Client: The target is the tellurite resistance protein TehB from Bacillota.

Target sequence: MRLYVFSEKYDLIIAHGILQFIKKNDRDKFIKYMKANTKHSGYNVIAVFTDTIELPKDLEKHLIGIFKEEEIKSYYDDWEIEMFESYIFEDEHENGLRHSHAINKIVARKI

Starting minibinder: SKNKRLKIAINLSDEELEEEAQEIAAEEFPDKGRTFDLDEDQAKEFIKILKKKLKKKSKGSFSAFQLRQIIKILERFLNQ

Consultant: All structures and mutation effects here are computed predictions, not measurements.

Client: For the first trial, comment on whether the binder mutation E23T favours or disfavours binding.

Consultant: It is predicted to do neither. Position 23, in the binder's first helix, makes no lasting contact with the target as glutamate or threonine. The starting design stays.

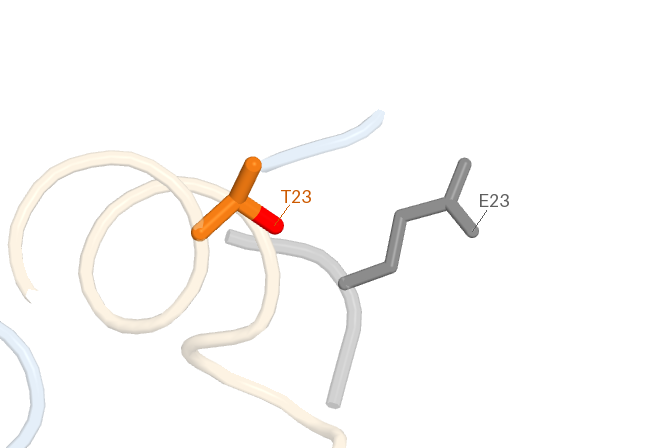
E23T, with the old binder overlaid on the new pose, the old side chain gray and the new orange; target residues, blue in close-ups, are too distant to draw. Throughout, dashed lines are the polar contacts of just the one model drawn; the text follows the consensus of the predictions, so the two can differ.

Client: Characterise the effect of R76K on binding.

Consultant: Neutral: predicted binding is about the same. In helix 3, arginine hydrogen-bonds to target Y43, rests against it and forms a salt bridge with target E82. Lysine keeps only the hydrogen bond as the pose shifts, but escapes the like charge of target R109, which may compensate. R76 stays.

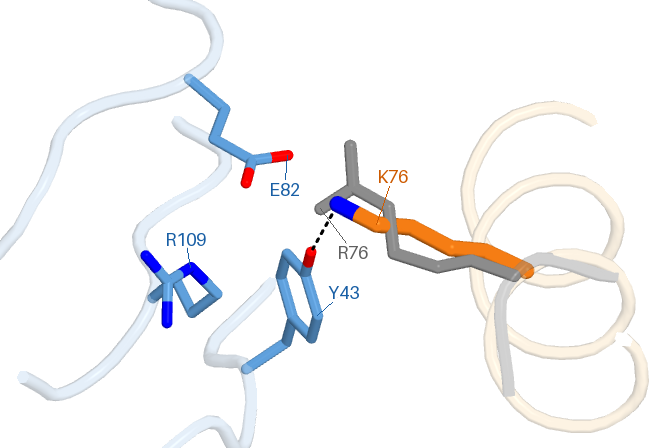
R76K with target Y43, E82 and R109.

Client: Would L12I be a gain or a loss?

Consultant: Neither one, as modelled. Leucine, in the loop after the binder's first strand, lies against target H16, while isoleucine only grazes target H16 and I18. Close packing here seems dispensable, and L12 stays.

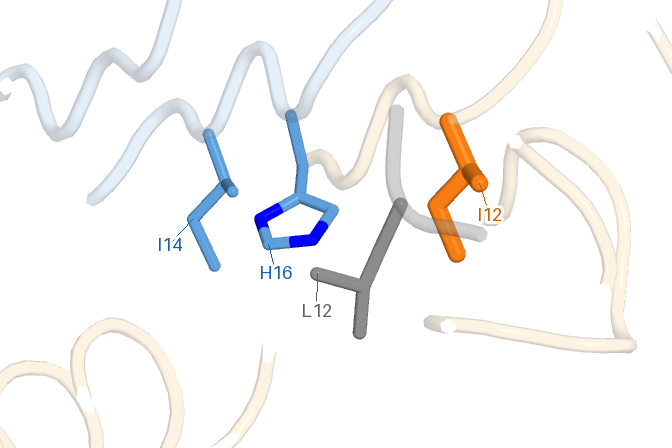
L12I with target I14 and H16.

Client: Does S63L improve binding, or is it a liability?

Consultant: Neither; it's predicted to be neutral. This helix 3 serine just brushes target H16, and leucine finds no stable contact for its larger hydrophobic surface. The starting design remains the best design so far.

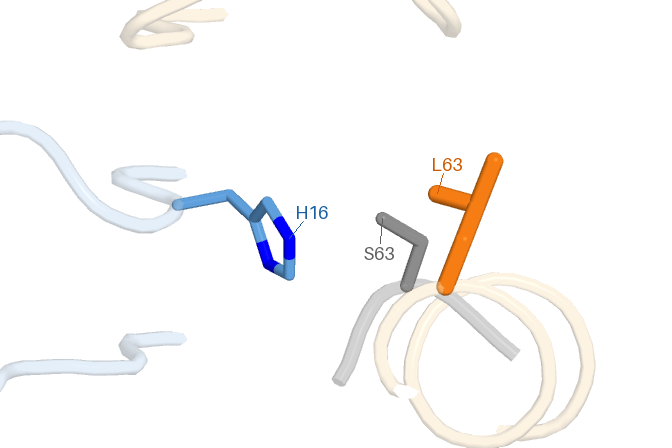
S63L with target H16.

Client: Comment on whether F65W favours or disfavours binding.

Consultant: It strongly favours predicted binding. Phenylalanine in helix 3 sits against target M83 and K105; tryptophan keeps both and reaches V107, so its larger ring probably covers these target strands better.

The pose also shifts. Binder N11 now hydrogen-bonds to the target H16 backbone through its side chain instead of its backbone, and meets target I18. Binder L12 leaves target H16 for F6. F65W is carried forward.

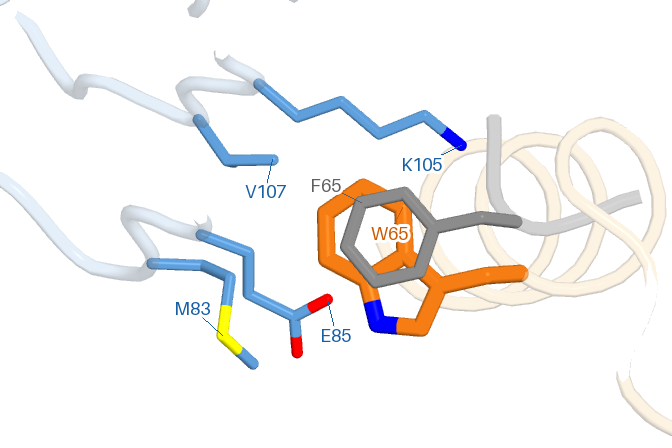
F65W with target M83, E85, K105 and V107.

Client: Characterise the effect of S63L with W65 in place.

Consultant: Unfavourable: predicted binding suffers greatly. Serine has no persistent target contact, whereas leucine now presses against target H16. Since the same mutation is harmless alongside F65, the pose adopted with W65 may leave too little room for it. S63 stays.

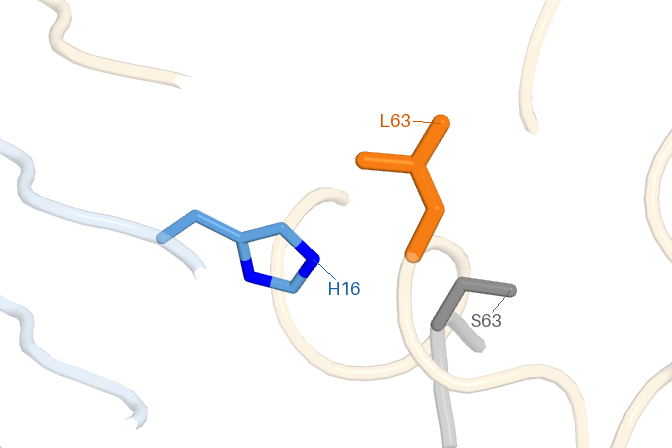
S63L with target H16.

Client: Would A9K be a gain or a loss?

Consultant: A large predicted loss. This alanine in the binder's first strand forms backbone hydrogen bonds with target L12 and I14 and faces target Y10 and I13. Lysine keeps these contacts, but the pose moves and binder K7 loses its salt bridge to target E8. A long, charged side chain probably fits poorly against this largely hydrophobic patch, and A9 stays.

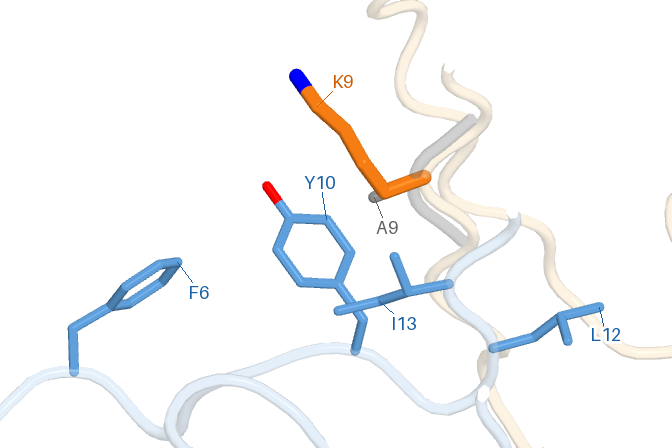
A9K with target F6, Y10, L12 and I13.

Client: Does K7N improve binding, or is it a liability?

Consultant: It's a predicted liability. Asparagine preserves the first strand's backbone bonds to target D11 and L12 and adds a hydrogen bond to the target K9 backbone. However, it gives up lysine's packing and salt bridge with target E8, which a short, neutral amide apparently cannot replace. K7 stays.

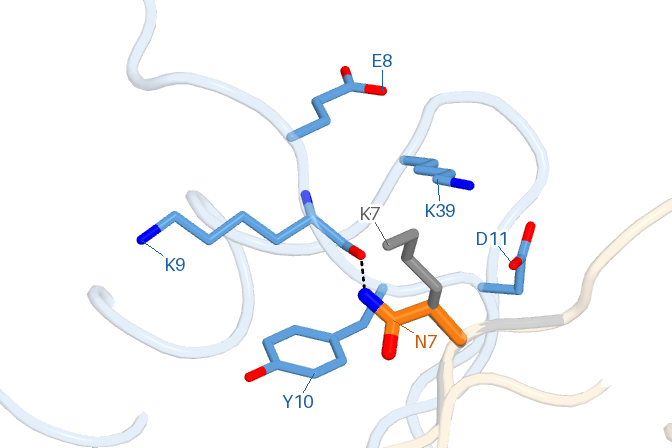
K7N with target E8, K9, Y10, D11 and K39.

Client: Comment on whether L12V favours or disfavours binding.

Consultant: It strongly disfavours binding in the prediction. The binder's loop leucine lies against target Y4 and F6, while valine meets target H16 in a shifted pose. Binder N11 also rearranges its hydrogen bonds and loses its packing against target I18. Which change matters, if any, is unclear. L12 stays.

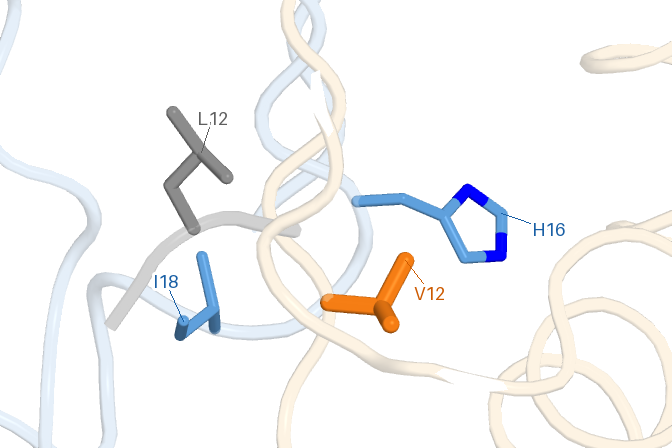
L12V with target H16 and I18, the old binder overlaid on the new pose.

Client: Characterise the effect of N11W.

Consultant: Unfavourable: modelled binding suffers badly. Asparagine, just past the binder's first strand, uses its amide to bond to the target H16 backbone. Tryptophan substitutes a backbone-to-backbone bond and reaches target Y4 and F30, but the binder shifts and its F62 loses packing against target H16 and A47. The bulky ring may unseat the wider interface. N11 stays.

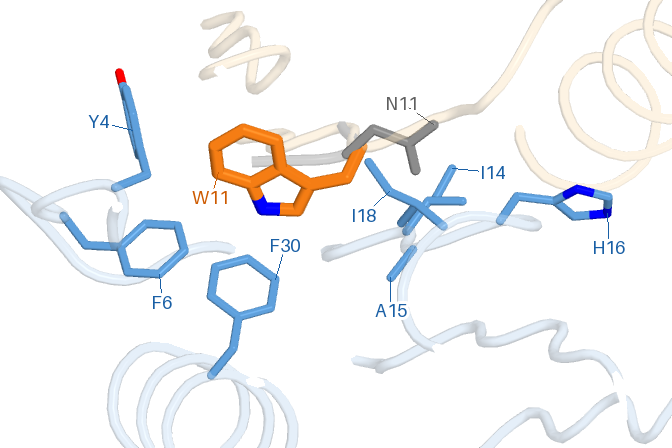
N11W with target Y4, I14, H16, I18 and F30 among its neighbours.

Client: Would L12D be a gain or a loss?

Consultant: Neither one, by prediction, so L12 stays. Aspartate gives up leucine's contacts with target Y4 and F6 and only skims H16 and I18. The pose shifts, and binder N11 rearranges much as it does with valine. Those shared changes therefore don't explain valine's penalty, and position 12 doesn't appear to need a hydrophobic residue.

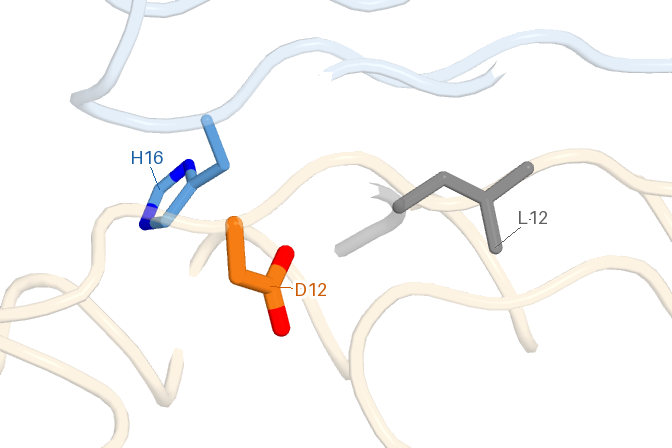
L12D with target H16, the old binder overlaid on the new pose.

Client: Does L6M improve binding, or is it a liability?

Consultant: It improves predicted binding. Leucine in the first strand contacts target D11; methionine also reaches target L12, plausibly because it is longer and more flexible. Elsewhere, binder I24, F62 and W65 gain contacts with target G17, F49 and I46, respectively. L6M joins F65W in the best design so far.

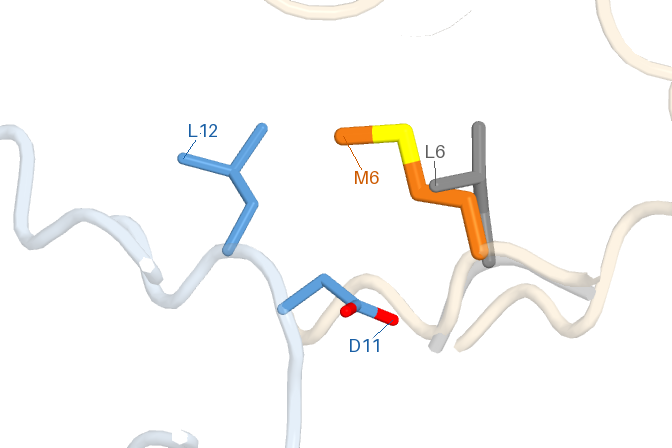
L6M with target D11 and L12.

Client: Comment on whether N11Y favours or disfavours binding.

Consultant: It is expected to disfavour binding strongly. Tyrosine meets target I13 and F30 but loses asparagine's side-chain bond to target H16. As the pose moves, binder L17 leaves target I22, and binder I24 leaves target G17 and F21. As with tryptophan, a large aromatic seems to make new contacts at the expense of existing ones. N11 stays.

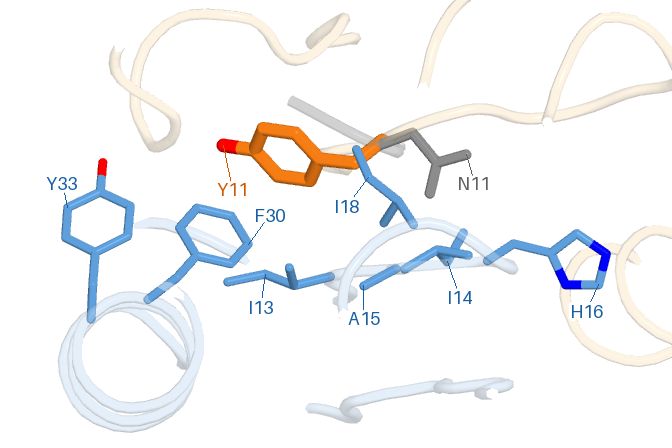
N11Y with target I13, H16, I18, F30 and Y33 among its neighbours.

Client: Characterise the effect of M6I.

Consultant: Unfavourable: predicted binding suffers. Isoleucine keeps target D11 but, like leucine, misses target L12, supporting the idea that methionine's unbranched reach matters. Binder I24 also loses target G17, and binder K72 loses its salt bridge to target E82. M6 stays.

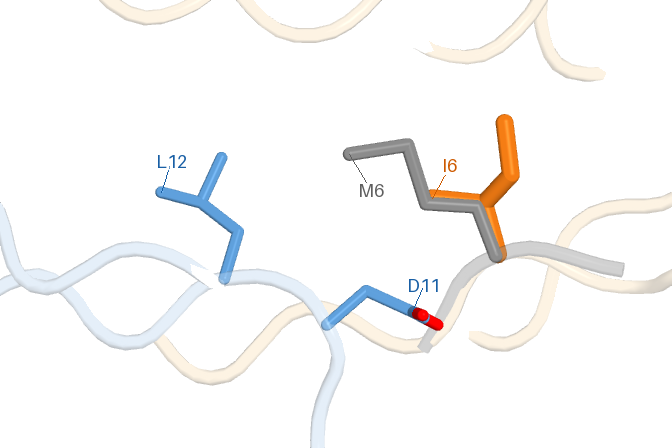
M6I with target D11 and L12.

Client: With M6 in place, would A9K be a gain or a loss?

Consultant: Again a large predicted loss. Lysine retains the strand pairing and the contact with target Y10, and adds target I13. But the pose shifts, and binder N11 loses its packing against target H16 and I18. Both backgrounds suggest that lysine is hard to accommodate here, and A9 stays.

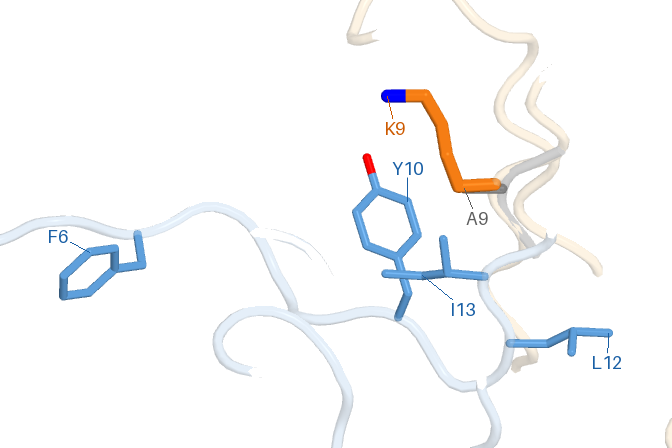
A9K with target F6, Y10, L12 and I13.

Client: Does I10M improve binding, or is it a liability?

Consultant: It's a major liability, as modelled. Both side chains lie against target I14, so the local contacts don't explain it. Further away, binder I24 loses target G17 and binder K72 loses target E82. Beta-branched isoleucine may hold the binder's strand in shape better than methionine, and I10 stays.

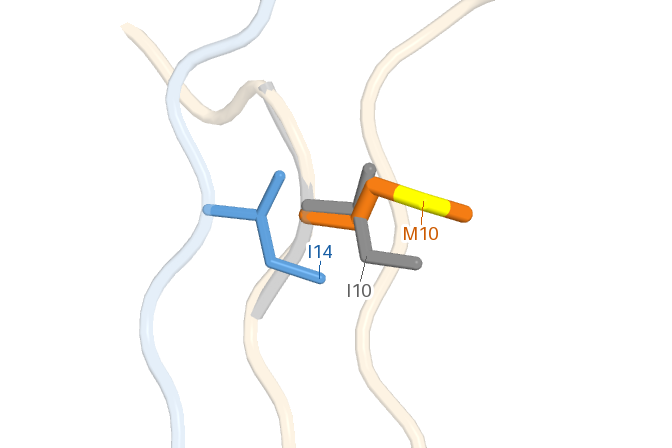
I10M with target I14.

Client: Which design is best overall?

Consultant: The one carrying L6M and F65W. It is predicted to bind far better than the start, with a confidently modelled interface.

Final sequence: SKNKRMKIAINLSDEELEEEAQEIAAEEFPDKGRTFDLDEDQAKEFIKILKKKLKKKSKGSFSAWQLRQIIKILERFLNQ

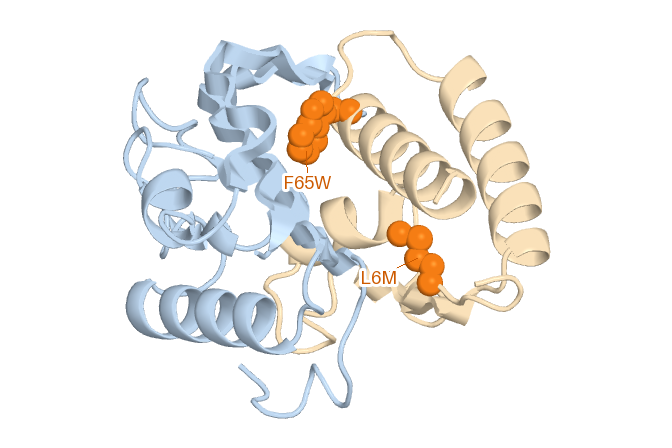
The final complex, with the target pale blue, the binder pale orange and the L6M and F65W side chains as orange spheres.

Client: What does this target want from a binder?

Consultant: The predictions favour a binder strand that pairs with the target backbone from D11 to I14. Along it, they prefer flexible methionine at 6 to reach target L12, positively charged lysine at 7 for target E8, small alanine at 9 against target Y10, and branched isoleucine at 10 against target I14. Compact, polar asparagine at 11 suits target H16 and I18.

They also favour a large aromatic in helix 3, where W65 covers target V45, M83, K105 and V107, while binder F62 lies against target H16, F49 and I103. Binder K72 and R76 pair with target E82, and helix 1 meets target F21, though the trials don't establish a need for these contacts, and lysine serves about as well at 76.

The predictions argue against lysine at 9, large aromatics at 11, methionine at 10, asparagine at 7, isoleucine at 6 and valine at 12, although aspartate is tolerated there. They also disfavour leucine at 63 once W65 is present, so a neutral mutation needs checking again whenever the pose changes.